A nanobody against a Cro/Cl family transcriptional regulator

The starting design is a 118-residue nanobody that sits against helices and adjoining loops of its target, a Cro/Cl family transcriptional regulator from Burkholderiales. All structures and binding outcomes here are computed predictions, not measurements.

Target sequence: MTPQEALLKAIGIVGSQTRLAREIGNGITQAHVHYWLTQAPVVPAEHCPTIEYIVKREVRCEQLNPRVNWWVLRA

Starting nanobody: QVQLQESGGGLVQAGGSLRLSCAASGTISSNDIMGWYRQAPGKEREFVATITRSGTGFYADSVKGRFTISRDNAKNTVYLQMNSLKPEDTAVYYCAVIRNSEDDRTYWGQGTQVTVSS

The two are predicted to dock like this:
């Protein structure tokens, strides 16, 4: 599962890019989510834990951004 | 601008199968996803399955291994094969198109009733 596919799953669970952005909060807009989907190589690491929480762990940080060693944080 | 028509709902005994279909009209872009959601009485609408244009399917944990989503791009139609149905699968099933373009709209079908009797 690519980071783009993981983000698409999260968008599908929540229902839209706008809804996902609203759930993330902290000034994140639909335009940020769209940029992550279309331009970014991975979802920014700082948003991955929040997205995982929003989707009740059905999408994982490891899928959204494999560049971070999330294992270290989960212990 | 996207119109959706579901079919295939009905009454089935537990352990049985149904196949839902949803034909979409209008433009579907490469980042758009199609899928199925369901709403049981007194509950919020929930995600069931979505599929990308390339055919990658995503499933709710509650339906993995029992439901299969597929699509026919030539017909702009998405299918949900529901096997090993349980009474808790009883709901109105809605087809959706999630547009992941700059207009960011989600289009919904009218819903089709699926009832699983014990």
């Amino acid at each position: 599962m690519t980071p783009q596919e993981a983000l698409l799953k999260a968008i599908g669970i929540v229902g839209s890019q706008t809804r996902l952005a609203r759930e993330i909060g902290n000034g994140i807009t639909q335009a940020h989510v769209h940029y992550w989907l279309t331009q970014a190589p991975v979802v920014p690491a700082e948003h991955c834990p929040t997205i995982e929480y929003i989707v009740k762990r059905e999408v994982r940080c490891e899928q959204l951004n494999p560049r971070v060693n999330w294992w270290v944080l989960r212990a | 601008q996207v119109q959706l028509q579901e079919s295939g709902g009905g009454l089935v005994q537990a352990g049985g199968s149904l196949r839902l279909s949803c034909a979409a009209s209008g433009t579907i872009s490469s980042n758009d996803i199609m899928g199925w959601y369901r709403q049981a009485p007194g509950k919020e609408r929930e995600f069931v399955a979505t599929i990308t244009r390339s055919g990658t399917g995503f499933y709710a944990d509650s339906v993995k291994g029992r439901f299969t989503i597929s699509r026919d791009n030539a017909k702009n139609t998405v299918y949900l094969q529901m096997n090993s149905l349980k009474p808790e699968d009883t709901a109105v099933y809605y087809c959706a198109v999630i547009r992941n373009s700059e207009d960011d709209r989600t289009y919904w079908g009218q819903g089709t009733q699926v009832t699983v009797s014990s």

Residues are numbered sequentially along each chain, not by an antibody scheme. In the binder's CDR3 loop, N100, D104 and T106 form hydrogen bonds to a region that includes target G15, Q17, T18 and H34. In CDR2, T56 hydrogen-bonds to target E5, and F58 lies across target M1, E5 and K9. The framework also takes part: Y37 bonds to the backbone of target G12, F47 rests against target G12 and I13, and D61 and K64 sit near like charges, target E58 and K9 respectively. Each design below is made from the best one so far, called the parent, and compared with it.

What does N100->T do in the binder's CDR3? The design scores above the parent and takes its place. Threonine gives up asparagine's contacts with target Q17, but still touches target L37 and keeps a backbone hydrogen bond to target H34. Binder S101 and D104 each gain a hydrogen bond to target Q17, so the benefit may come from a less polar residue at 100 whose neighbours take over the polar work.

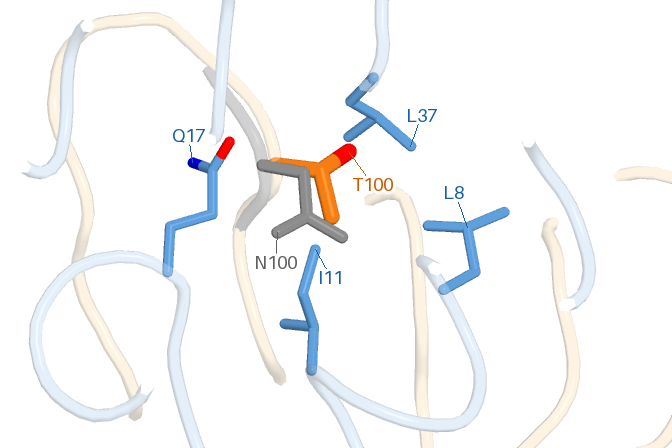
Binder change N100->T, with the old side chain in gray, the new one in orange, and target L8, I11, Q17 and L37 in blue. In every panel, a dashed line is a polar contact in that particular model; some don't hold up in repeat predictions, and the text doesn't count them.

How does I33->L in CDR1 fare? This design is expected to be a stronger binder, and the change is carried forward. Both side chains lean on L8 in a target helix, so the contacts alone do not explain the gain. Leucine branches farther from the backbone than isoleucine and may fit that nonpolar neighbour more comfortably.

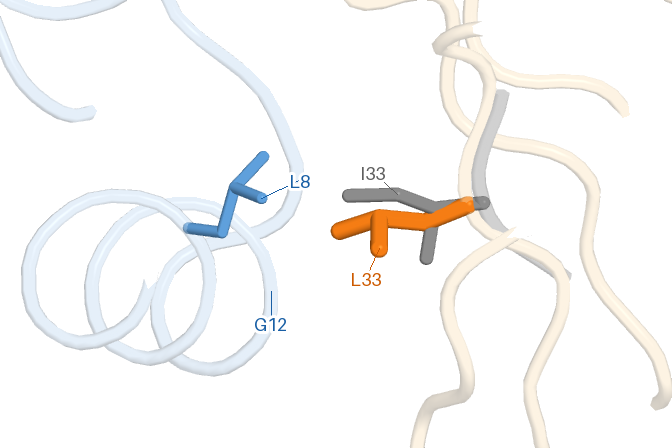
Binder change I33->L beside target L8 and G12.

What follows when D104->S removes a negative charge from CDR3? The design scores about level with the parent, so aspartate stays. Serine keeps the hydrogen bonds to the backbone of target Q17 and T18 and to the T18 side chain, and still meets target Q30. It loses the bond to the side chain of target Q17 and some close contact. A small polar group seems sufficient here, with or without a charge.

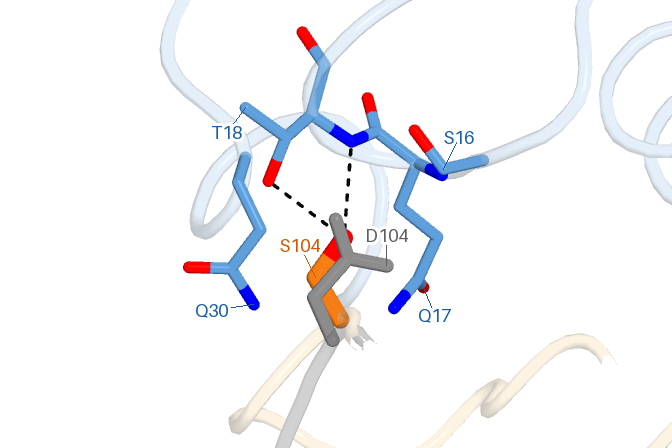
Binder change D104->S with target S16, Q17, T18 and Q30.

What about T100->L, which puts a larger, fully nonpolar side chain in CDR3? A stronger binder is expected, and this design becomes the parent. Threonine touches target L8 and L37 and has the backbone hydrogen bond to target H34, whereas leucine lies against target Q17 and L37 without that bond. Covering this partly nonpolar patch with more hydrocarbon probably outweighs the lost bond.

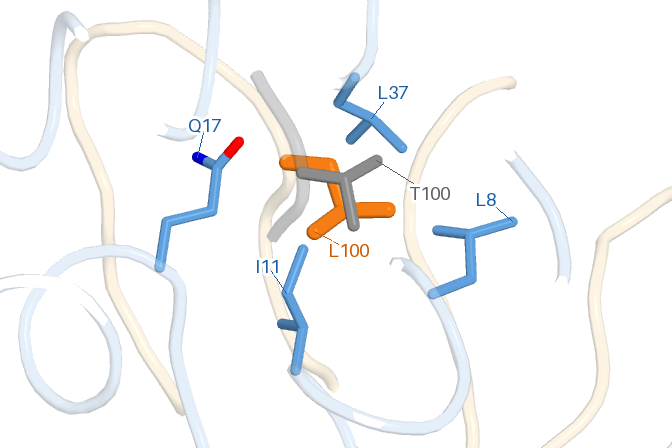
Binder change T100->L among target L8, I11, Q17 and L37.

Does S101->G, at the next CDR3 position, make a difference? Predicted binding is about the same, and serine is retained. Serine's backbone hydrogen-bonds to target Q17 and Q30, while glycine only grazes those residues and target H34. These bonds may add little, since exposed polar groups can bond to water instead.

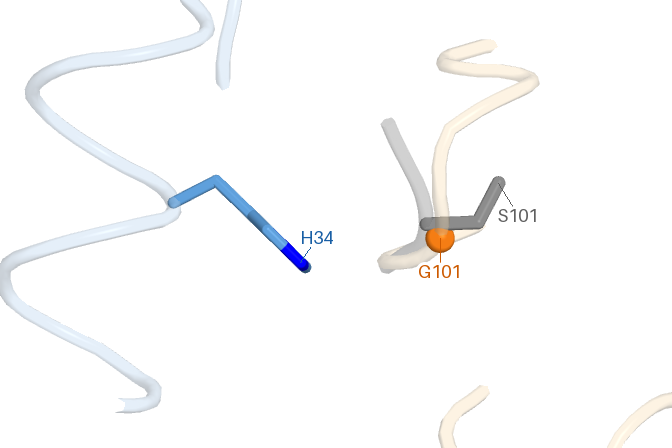
Binder change S101->G near target H34.

How does L100->S, a move to a small polar side chain, compare? It scores far below the parent, which keeps its leucine. Serine regains the backbone hydrogen bond to target H34 but loses leucine's contact with target Q17 and L37, and binder S101 and D104 each lose a hydrogen bond to target Q17. A new contact between binder I98 and target G15 does not make up for this. Serine is probably too small and polar to cover the patch and support the surrounding loop.

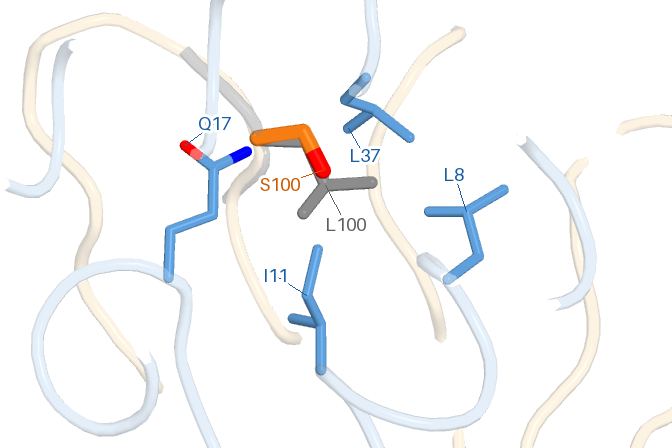
Binder change L100->S with target L8, I11, Q17 and L37.

What does an aromatic ring do in CDR3, through E102->Y? The design scores on a par with the parent and is not kept. Glutamate rests against target H34, and tyrosine reaches target A31 as well. The wider contact brings no clear predicted benefit.

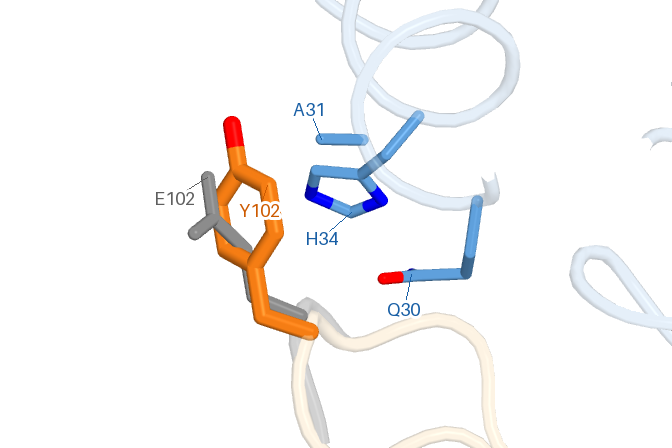
Binder change E102->Y beside target Q30, A31 and H34.

What happens with Y59->K in CDR2? Expected binding is essentially unchanged, so tyrosine remains. Both residues hydrogen-bond to target K9 through their backbone, which likely explains why a ring can give way to a charged chain with so little effect.

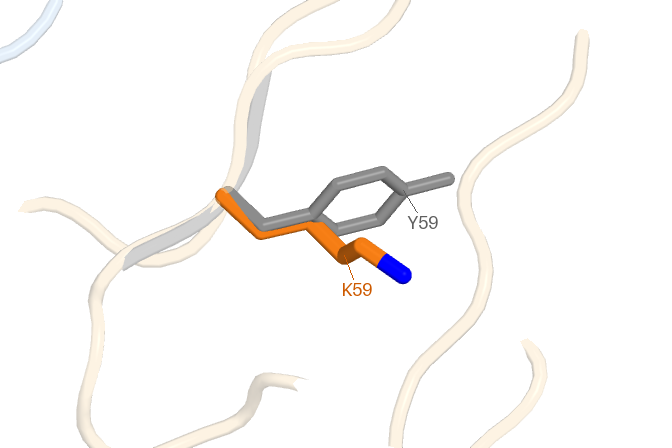
Binder change Y59->K, with no target residue close enough to be drawn.

How does the neighbouring change F58->Y, which adds a hydroxyl to the ring, turn out? The design is expected to be a weaker binder and is set aside. Phenylalanine spans target M1, E5, L8 and K9. Tyrosine loses target L8 from that set, although binder I98 gains contact with target G15 and binder D104 with target T18. The hydroxyl, which is costly to bury without a partner, may shift the ring away from the target leucine.

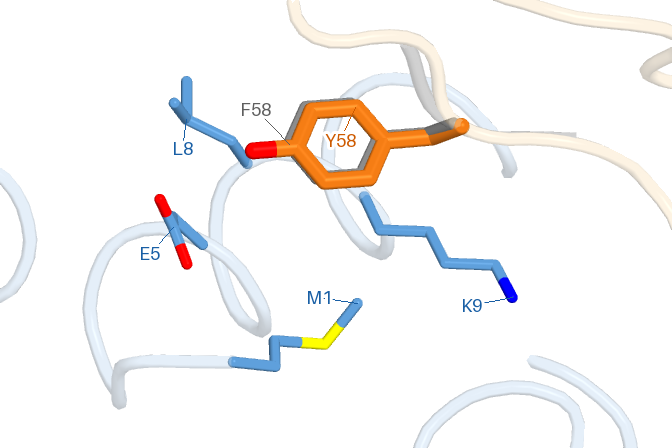
Binder change F58->Y against target M1, E5, L8 and K9.

Where does Y59->L, with its aliphatic side chain, leave the design? It scores about even with the parent, which stands. The backbone hydrogen bond to target K9 persists, as it does with lysine, again suggesting that this position contributes through its main chain.

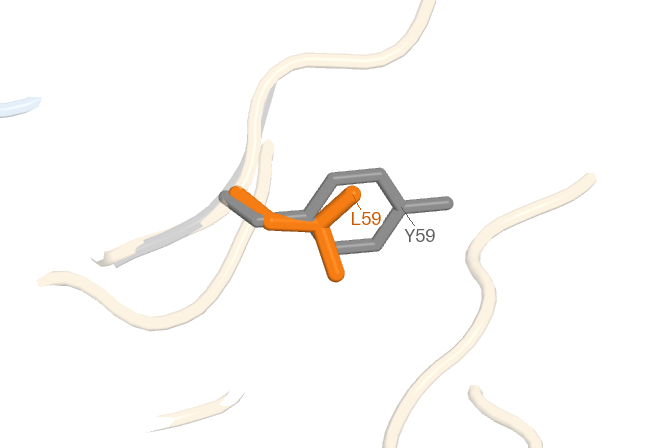
Binder change Y59->L, with no target residue near enough to appear.

What comes of reversing a CDR3 charge with E102->R? The prediction hardly moves, and the change is not adopted. Arginine trades glutamate's contact with target H34 for a backbone hydrogen bond to target Q30. This part of the target appears to have little preference between the two charges.

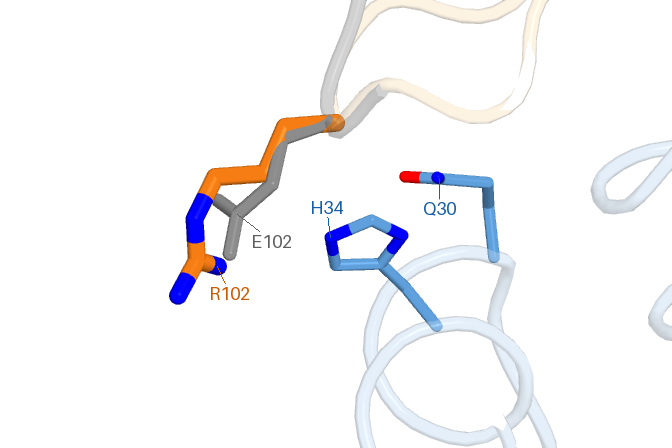
Binder change E102->R near target Q30 and H34.

And what of a branched nonpolar residue there, E102->I? This design is expected to bind about as well as the parent, so glutamate stays. Isoleucine touches target A31 as well as H34, and its backbone bonds to target Q30. As with tyrosine, added contacts do not by themselves mean stronger predicted binding.

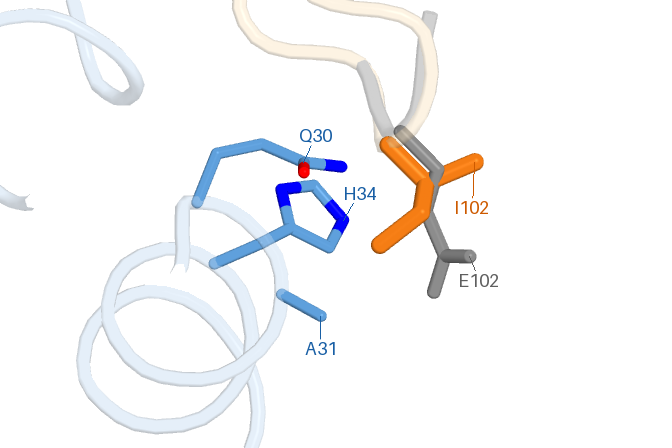
Binder change E102->I with target Q30, A31 and H34.

How does lysine do in the same place, as E102->K? It scores much like the parent and is not carried forward. Lysine loses the contact with target H34 and only brushes target Q30, while binder D104 settles against target T18. Contact between this position and target H34 therefore looks dispensable.

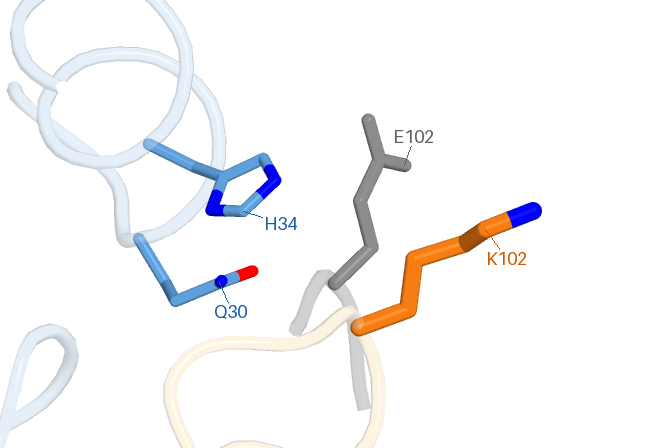
Binder change E102->K beside target Q30 and H34.

What if E102->Q keeps glutamate's shape but removes its charge? The design scores neither clearly above nor below the parent, which is retained. Glutamine stays against target H34 and adds a backbone hydrogen bond to target Q30. With acidic, basic, neutral, aliphatic and aromatic residues all faring alike, binder position 102 probably lies at a tolerant edge of the interface.

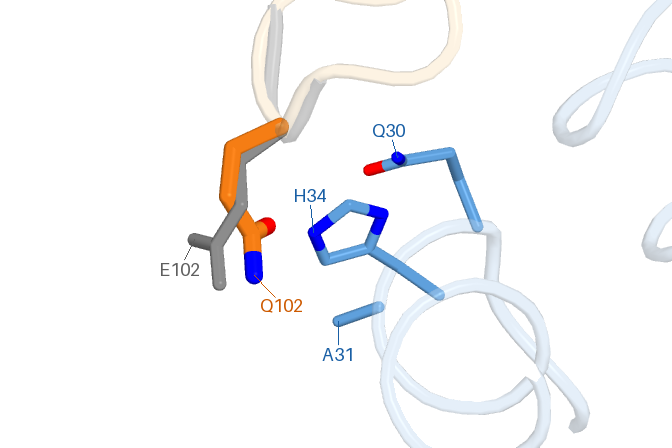
Binder change E102->Q near target Q30, A31 and H34.

What is the effect of shortening a CDR3 side chain with I98->V? Predicted binding holds steady, and isoleucine stays. In the parent it only skims target I11, G12, G15 and S16. Valine is similarly loose and no longer reaches target G12, while binder L100 gains contact with target I11. There seems to be little close contact to lose by trimming this residue.

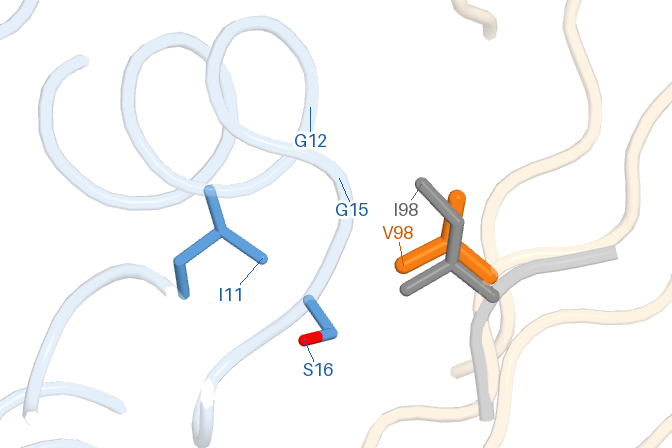
Binder change I98->V with target I11, G12, G15 and S16.

How does L100->I, a swap between isomers, compare? The two designs score about the same, and leucine is kept. Isoleucine leans toward target L8 instead of Q17 and L37, and binder I98 picks up contact with target G15. Set beside asparagine, threonine and serine, this result suggests that nonpolar bulk matters more at position 100 than the exact branching.

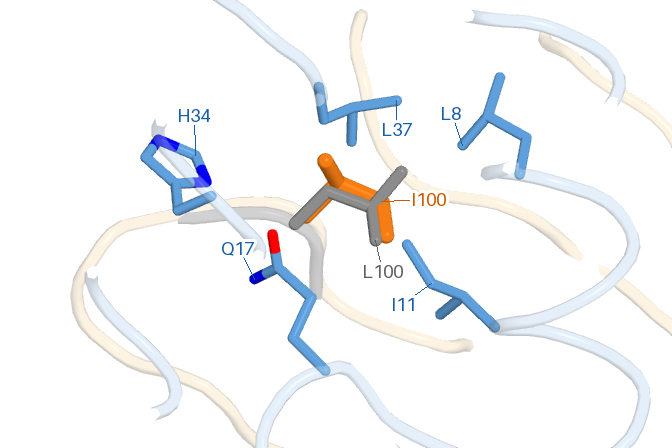
Binder change L100->I among target L8, I11, Q17, H34 and L37.

What does proline do in CDR1, through L33->P? The design scores below the parent and is dropped. Leucine sits against target L8, which proline scarcely reaches. The loss of that nonpolar contact is a likely cause, and proline's restricted backbone may also disturb the loop.

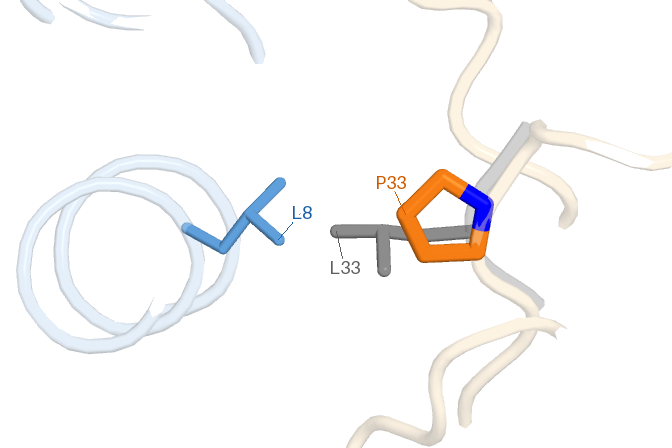
Binder change L33->P beside target L8.

How does proline fare in CDR2, as F58->P? A far weaker binder is expected, so phenylalanine remains. Proline touches only target K9, giving up the ring's contacts with target M1, E5 and L8. Binder L100 now meets target L8 and binder I98 meets target G15, but these do not compensate. Losing a broad, flat surface over the helix probably accounts for much of the drop, perhaps together with backbone strain.

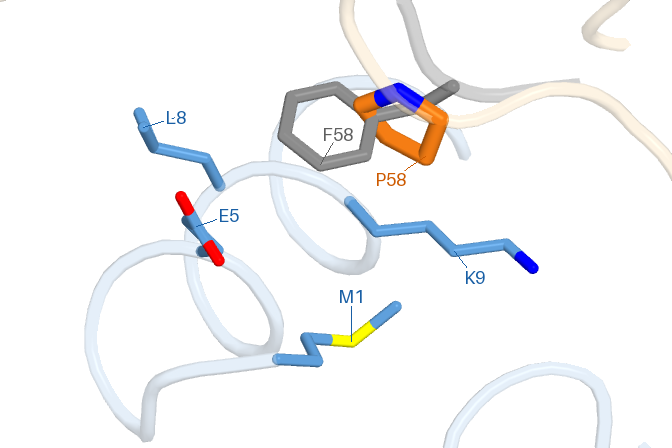
Binder change F58->P with target M1, E5, L8 and K9.

What happens when S101->R brings a long, positive side chain into CDR3? The design scores level with the parent, and serine stays. Arginine makes the same backbone hydrogen bonds to target Q17 and Q30. Together with the glycine result, this suggests that the side chain here has little say in predicted binding.

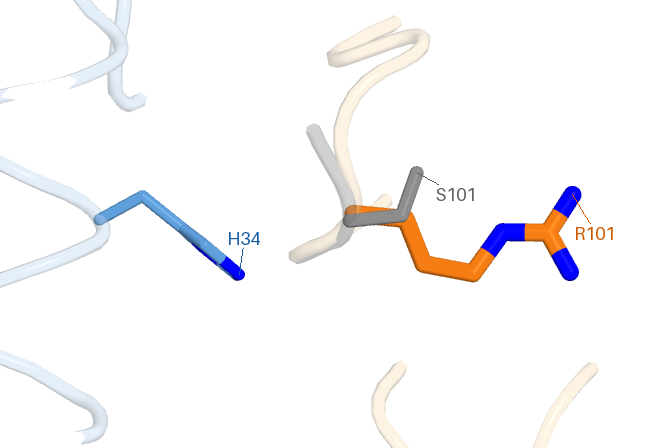
Binder change S101->R near target H34.

The best design overall carries I33->L/N100->L, with position 100 reached by way of threonine. It is expected to be a far stronger binder than the starting design, and its interface is modelled with confidence.

Final nanobody: QVQLQESGGGLVQAGGSLRLSCAASGTISSNDLMGWYRQAPGKEREFVATITRSGTGFYADSVKGRFTISRDNAKNTVYLQMNSLKPEDTAVYYCAVIRLSEDDRTYWGQGTQVTVSS

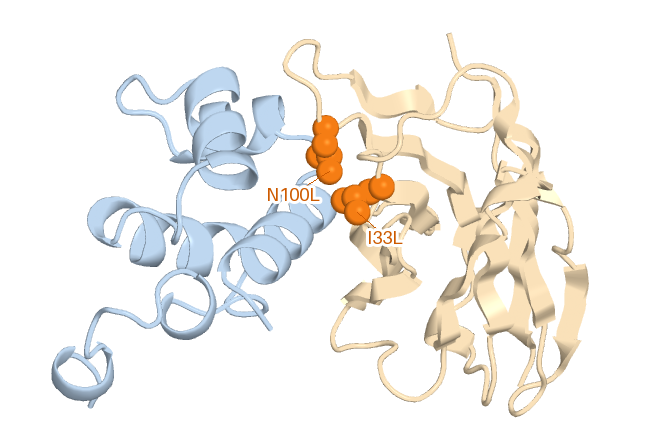
The whole final complex, with the target in pale blue, the binder in pale orange, and the side chains of I33->L/N100->L as orange spheres.

Against this target, the predictions favor well-fitted nonpolar side chains at binder positions 33, 58 and 100. Position 100 does best with leucine, lying against target Q17 and L37, or with isoleucine, which turns toward target L8. At position 33, leucine is preferred to both isoleucine and proline as a partner for target L8. At position 58, the favored residue is phenylalanine, whose ring covers target M1, E5, L8 and K9.

Around these positions, the favored designs keep a small hydrogen-bonding residue, aspartate or serine, at binder position 104, facing the backbone of target Q17 and T18. Binder Y37, F47 and T106 also contact the target stretch from G12 to G15, though no design tests their importance. Binder positions 59, 98, 101 and 102 accept every replacement tried without a clear gain, even where contacts are added. The predictions argue against a small polar residue such as serine at 100, proline at 33 or 58, and an added hydroxyl on the ring at 58.